# A nanobody against the bacterial RNA polymerase delta factor

Target, the RNAP delta factor (possibly a single domain of it): MKYLLFINFNSGLMHNRGYKTLRDVIESIKQLIDDEGLNVKKEKLLNICELKKHLNSQDDYFGQLSNGTWFHIQPQDVFKVIK

Starting nanobody (VHH): QVQLQESGGGLVQAGDSLRLSCTTSGSTSSILAVGWFRQAPGEEREFGASIHMNGSTKYADSVKGRFTISRDNAKNTVYLQMNSLKAEDTAVYYCAANTSRGSLKETNADYWGQGTQVTVSS

Structure prediction before any mutation:
Amino acid sequence: MKYLLFINFNSGLMHNRGYKTLRDVIESIKQLIDDEGLNVKKEKLLNICELKKHLNSQDDYFGQLSNGTWFHIQPQDVFKVIK
Amino acid sequence: QVQLQESGGGLVQAGDSLRLSCTTSGSTSSILAVGWFRQAPGEEREFGASIHMNGSTKYADSVKGRFTISRDNAKNTVYLQMNSLKAEDTAVYYCAANTSRGSLKETNADYWGQGTQVTVSS
């Protein structure tokens, strides 16, 4: 898995899941928005290019949906640099 | 417009505990994470621990299991509980905060306290 997605709901419920691609992460967040009864077009999600830029400069990303739910994207290094 | 004030530092013996406090004031609505960095004499400042608005915490490997970060929102205060202190924990401890959507790092910390000295004698 190249990405971990953590979800913190307003209820206090937390869960996480691994994904192979950042596109899969974004699609999972869109599904979360739908499941929460929110409108994907009205949420201010970064597009994939903006998100890649942020992850390259800041290492991870915390976003918050309009209903207060937090999500956290954490890239995983699947290829270790040889010492 | 944002001020961070540390307290709780001092001189203790190895094995003792201390609790540091960081109180935030001013225009705090943009703060996403608060945490602690430390700088030993002659060394670079290093990350210790952080707590995010979403409740998640992060620790440097050197302090995991001994230090606990927590937050009291009613008091606008973040605490660092330091247990089983070692001489190597001797440092100036700085509270820091970011407004970035990334995890708190020295390079994205927008606000810093003045620091509080912790000295652990053996």

The site combines an aromatic patch with a polar loop. Target F62 and W70 lie on strands, where H52 and N54 of the nanobody's CDR2 rest against them, and N54 also hydrogen-bonds to target N8. From CDR3, R101 lies along target Y61 and F62, while S100, S103, K105 and N108 engage the target loop of Q58, D59 and D60. Numbering runs sequentially along each chain and follows no antibody scheme.

All structures here are computed, and every binding outcome is a prediction drawn from them, with nothing measured. Each candidate adds one mutation to the working design, the best so far.

## G102K

Lysine in place of G102 in CDR3 reduces predicted binding. The glycine only grazes the target, whereas the lysine lies against target H54 and D59 and hydrogen-bonds to H54 and the backbones of H54 and D60. However, nanobody S100 and N108 both lose their hydrogen bonds to target Q58, a loss that seems to outweigh the gains.

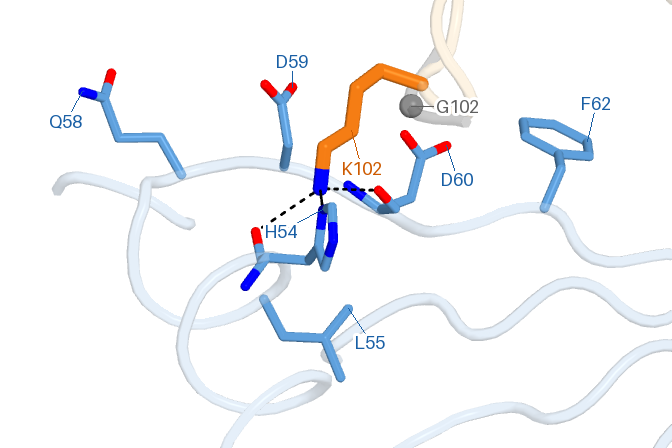
G102K near target H54, Q58, D59 and D60, with the old side chain in gray, the new one in orange and target residues in blue. Here and below, any dashes link polar atoms that lie close in one sampled model; the text goes by what most predictions agree on, which may be fewer bonds.

## S103F

Predicted binding falls sharply with S103F in CDR3. The serine hydrogen-bonds to target D60 through both backbone and side chain, and with phenylalanine the nanobody cannot be placed reliably. A bulky ring with no hydroxyl is probably a poor partner for that carboxylate.

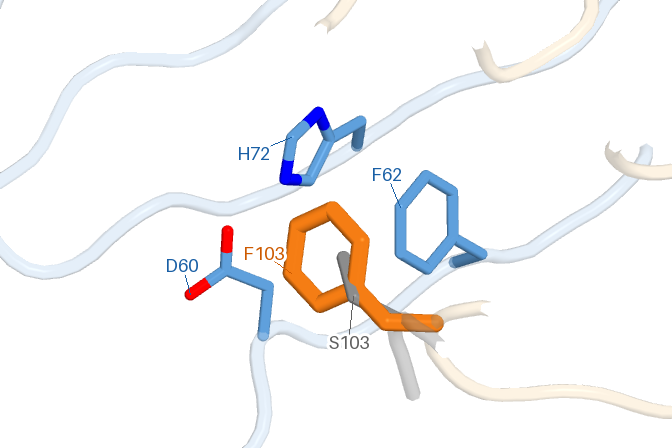
S103F with target D60, F62 and H72.

## S56Y

S56Y, in CDR2, improves predicted binding and is carried forward in the working design. The serine scarcely reaches target F62, but tyrosine lies against both F62 and H72 and hydrogen-bonds to target Q74. The gain plausibly comes from covering strand surface that a short side chain leaves open.

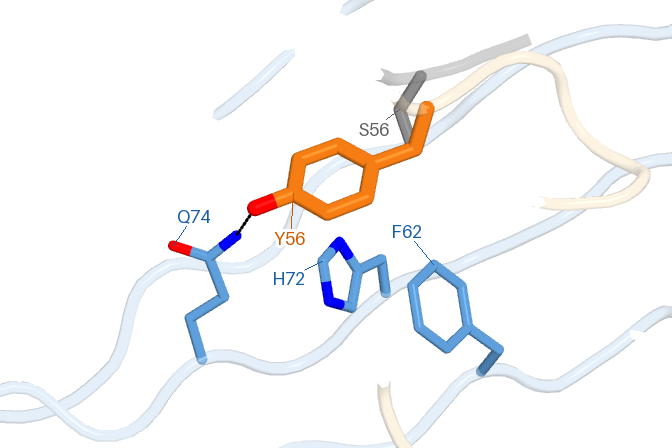
S56Y beside target F62, H72 and Q74.

## H52Y

Changing H52 of CDR2 to tyrosine greatly reduces predicted binding. Histidine contacts both target F62 and W70, while tyrosine keeps only F62, although nanobody M53 now meets W70. In CDR3, S100 loses its hydrogen bond to target Q58 and S103 loses its bonds to target D60, suggesting that the larger ring shifts how the whole nanobody sits.

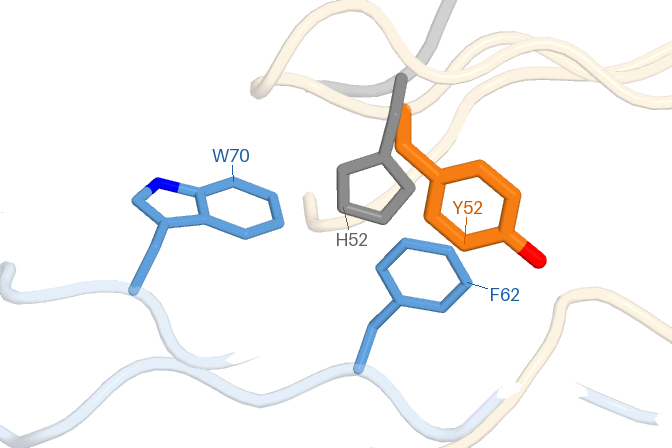
H52Y with target F62 and W70.

## H52M

With H52M, predicted binding is again far lower. The histidine's contacts with target F62 and W70 give way to a complex too uncertain to interpret. Since neither a larger ring nor a flexible hydrophobic chain substitutes, the compact shape or polarity of the imidazole may be what matters.

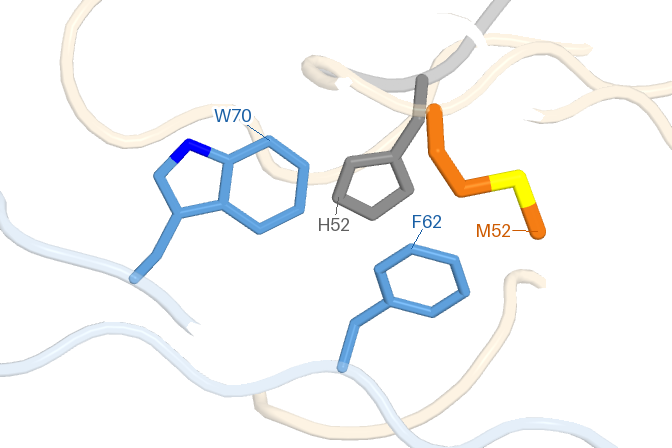
H52M with target F62 and W70.

## R101E

The CDR3 charge reversal R101E reduces predicted binding severely. Arginine stretches along target Y61 and F62, pairs backbone to backbone with F62 and also hydrogen-bonds to that backbone through its side chain. The variant has no dependable binding geometry. Glutamate is shorter, cannot donate that side-chain bond and brings negative charge near an acidic loop, any of which could contribute.

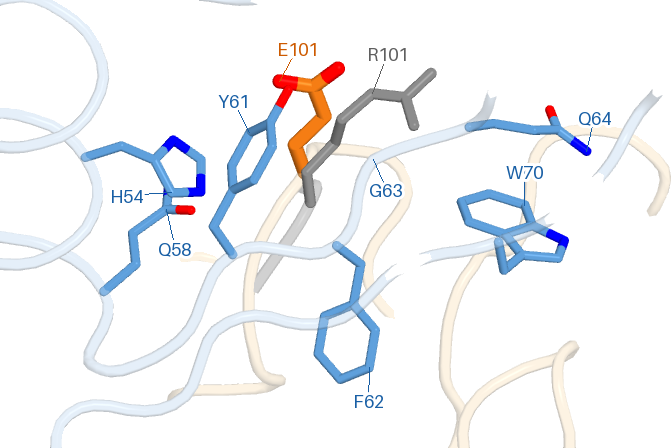
R101E among target Y61, F62, G63, Q64 and W70.

## N54G

N54G in CDR2 leaves predicted binding essentially unchanged, and the working design keeps its asparagine. There N54 rests against target F62 and W70, whereas glycine only brushes W70. Nanobody L32 and M53 settle against W70 and may compensate, while K105 loses a hydrogen bond that it makes to the backbone of target S57 in the working design. A residue can evidently touch the target without being essential.

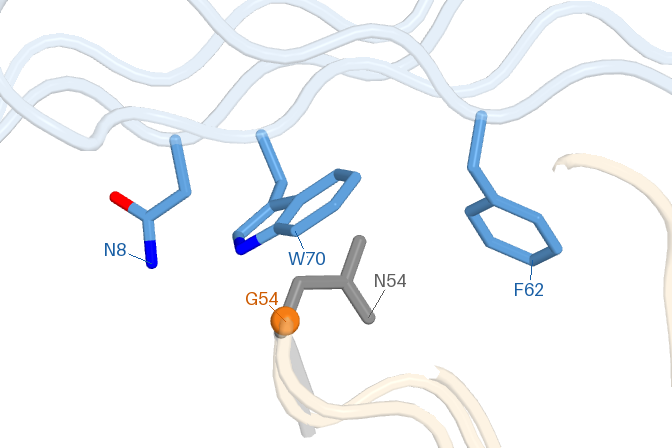
N54G near target N8, F62 and W70.

## K105R

Swapping K105 of CDR3 for arginine reduces predicted binding. Both side chains form a salt bridge with target D59 and a hydrogen bond to the backbone of target S57, so the contacts do not explain the difference.

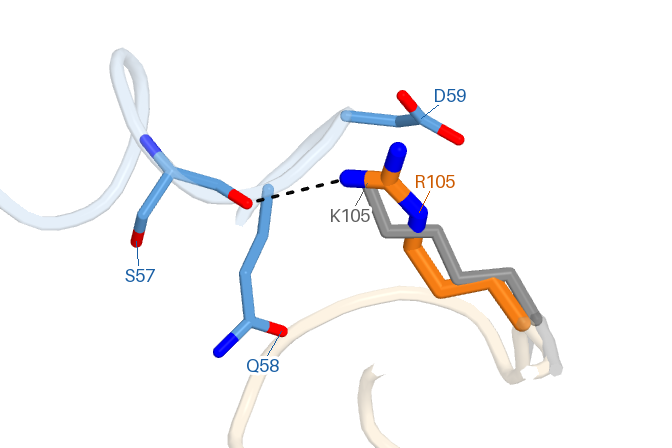
K105R beside target S57, Q58 and D59.

## G102E

Predicted binding drops when G102 becomes glutamate. Where glycine made only glancing contact, the new side chain hydrogen-bonds to target H54 and lies against H54 and D59, putting its negative charge close to that of D59. Nanobody M53 gains contact with target W70 and K105 with D59, but K105 loses its bond to the target S57 backbone.

As with lysine here, S100 and N108 also let go of target Q58. Opposite charges causing the same loss points toward a problem of space or backbone conformation.

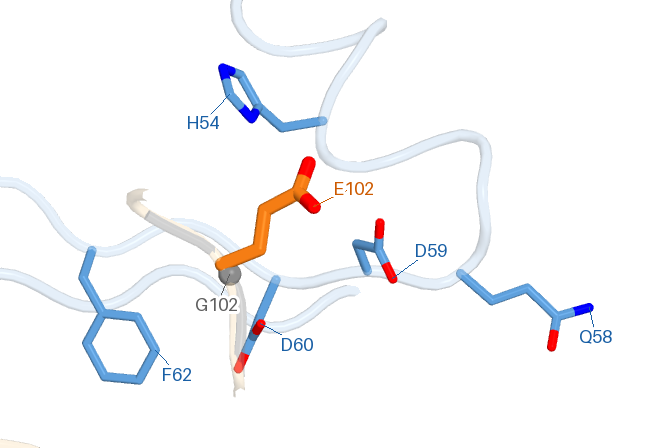
G102E with target H54, Q58, D59 and D60.

## K105S

K105S brings a large reduction in predicted binding. Lysine reaches target D59 and the S57 backbone, whereas serine makes no lasting contact with the target. It presumably lacks both the length and the charge to hold this edge of the site.

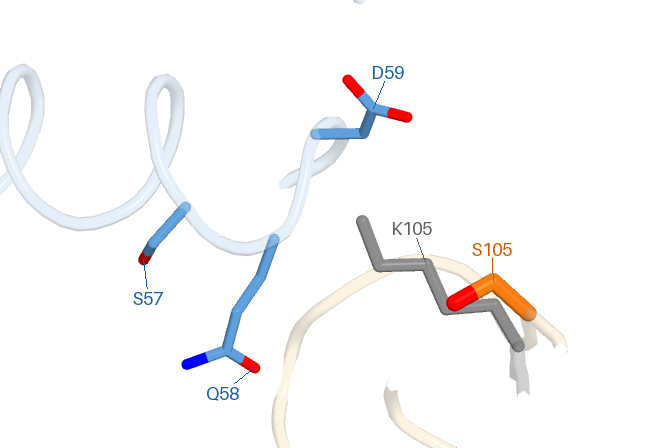
K105S with target S57, Q58 and D59.

## G102M

Methionine at nanobody position 102, G102M, strongly reduces predicted binding. Glycine sits lightly against target H54, Q58, D60 and F62, and the variant finds no trustworthy placement. A neutral side chain thus fares no better than the charged ones, which supports the idea that CDR3 needs glycine's small size or flexibility here.

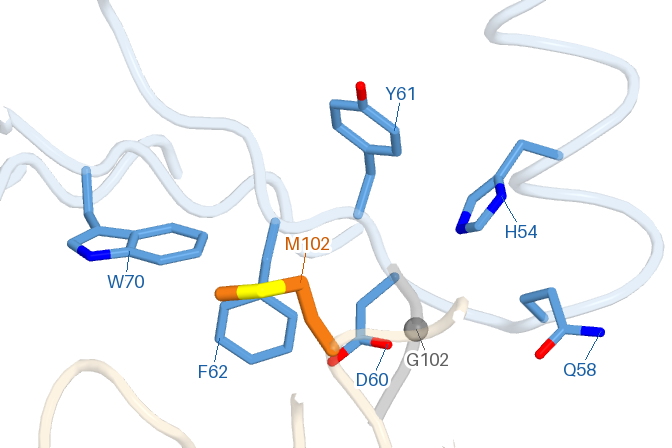
G102M laid onto the working design's pose, with target H54, Q58, D60 and F62.

## R101F

R101F cuts predicted binding steeply. Arginine's contacts with target Y61 and F62 have no clear counterpart, because the variant's position on the target is unresolved. A phenyl ring might seem suited to those aromatic neighbors, but like glutamate it lacks arginine's reach and side-chain hydrogen-bond donors, which may account for both results.

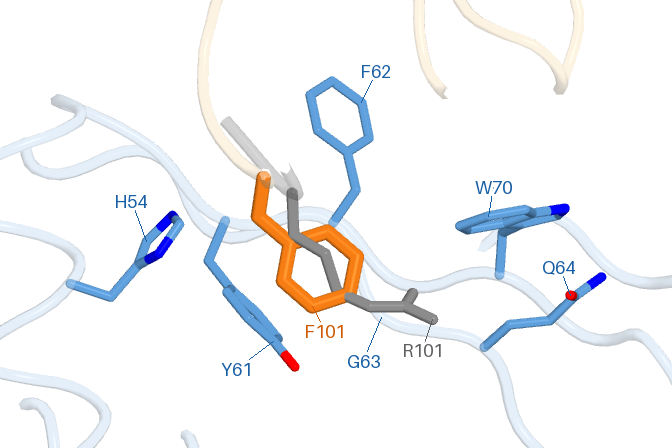
R101F laid onto the working design's pose, with target Y61, F62, Q64 and W70.

## M53Y

Predicted binding is reduced by M53Y in CDR2. Methionine makes only marginal contact with target W70, and tyrosine forms a hydrogen bond to target Q64. That apparent gain leaves the decline unexplained, though an exposed hydrogen bond often adds little because it replaces bonds to water.

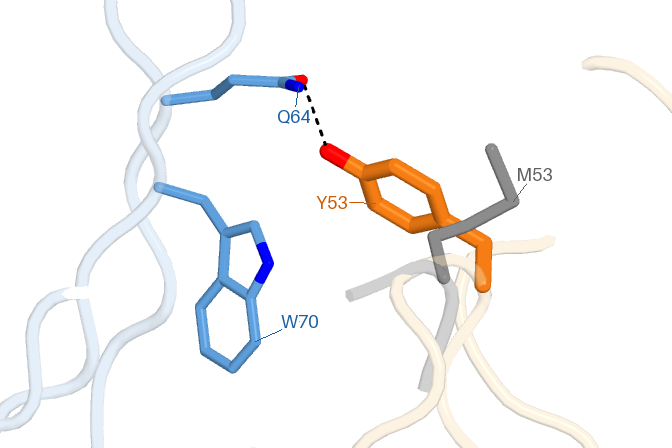
M53Y near target Q64 and W70.

## L32V

Shortening L32 of CDR1 to valine greatly reduces predicted binding. Leucine only skims target W70, yet the variant cannot be positioned with confidence. So slight a contact hardly explains the result, and the leucine may instead help support the neighboring binding loops.

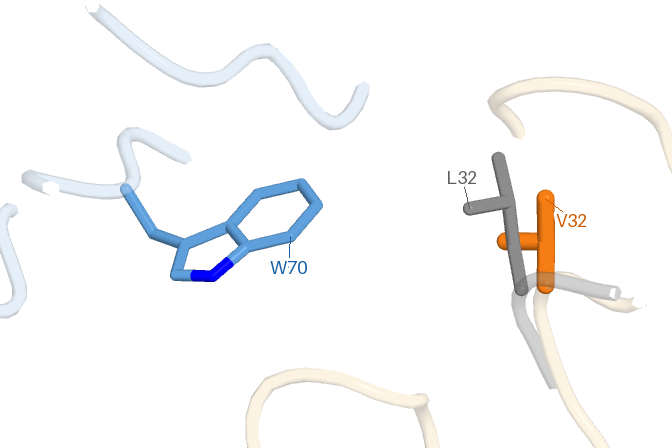
L32V with target W70.

## Y56R

Y56R in CDR2 leaves predicted binding far below that of the working design. Tyrosine covers target F62 and H72 and bonds to Q74, while arginine yields no well-defined complex. Size and hydrogen-bonding capacity seem insufficient here without an aromatic ring.

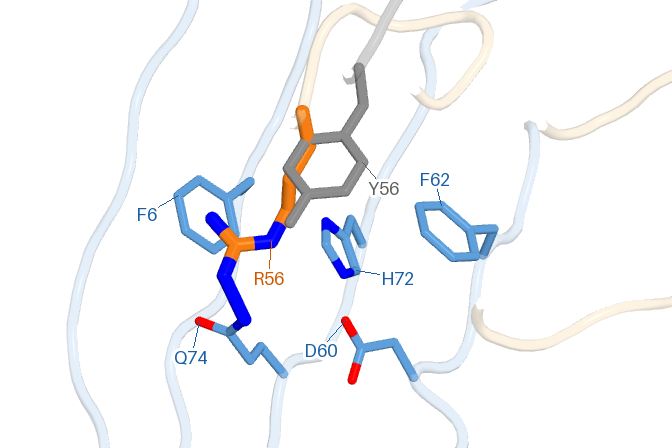
Y56R among target F6, D60, F62, H72 and Q74.

## Y56F

Predicted binding improves with Y56F, which becomes the working design. Phenylalanine keeps the ring contacts with target F62 and H72 and gives up the hydrogen bond to target Q74. Because only the hydroxyl differs, that bond appears dispensable, and the ring is the likely source of the earlier gain over serine. The hydroxyl may cost more to desolvate than its bond returns.

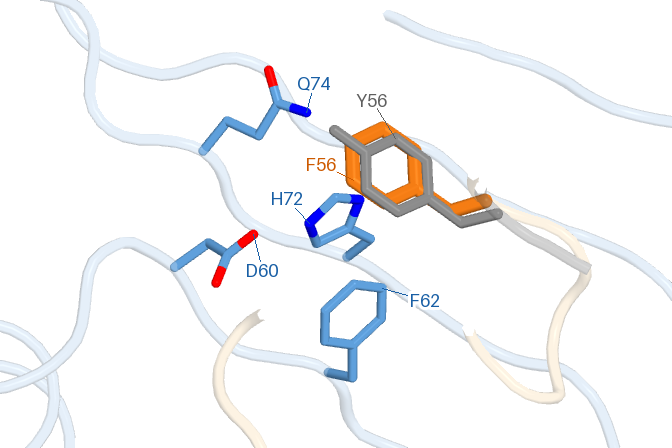
Y56F with target D60, F62, H72 and Q74.

## The final design

The best design overall is: QVQLQESGGGLVQAGDSLRLSCTTSGSTSSILAVGWFRQAPGEEREFGASIHMNGFTKYADSVKGRFTISRDNAKNTVYLQMNSLKAEDTAVYYCAANTSRGSLKETNADYWGQGTQVTVSS

It differs from the start only by S56F, reached by way of tyrosine, and its predicted binding is greatly improved. The modeled interface, which is moderately confident, also shows a salt bridge from nanobody K58 to target D59, although no candidate tests K58.

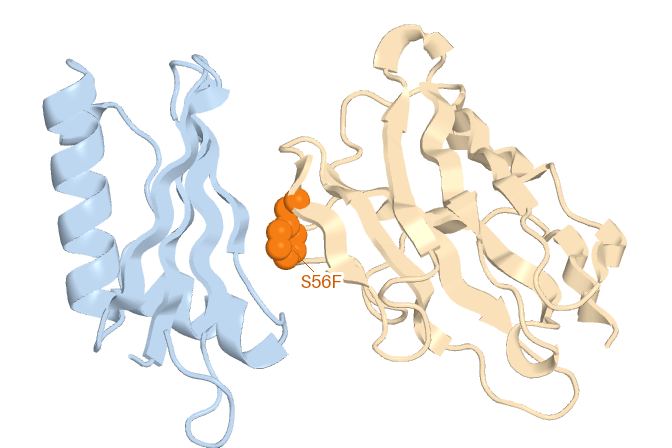
The final complex, with the target in pale blue, the nanobody in pale orange and the side chain changed by S56F as orange spheres.

## What this target wants from a binder

On the target's strands, the predictions favor rings of suitable size. Nanobody position 56 does best with phenylalanine against target F62 and H72, followed by tyrosine, and position 52 with histidine spanning target F62 and W70. Arginine is favored at 101, where it both lies along target Y61 and F62 and bonds to the F62 backbone.

Around the target's acidic loop, they favor well-placed polar groups: nanobody S100 and N108 bonding to Q58, S103 bonding to D60, and lysine at 105 pairing with D59. Glycine at 102 appears to let that network form. Nanobody L32 and M53 are best retained despite their light contacts, while position 54 tolerates glycine.

The predictions argue against adding a side chain at 102, putting a bulky ring at 103, replacing the ring at 56 with arginine, or assuming that conservative swaps such as K105R and L32V are harmless. They favor extending contact over the aromatic patch while preserving the hydrogen bonds that CDR3 already makes.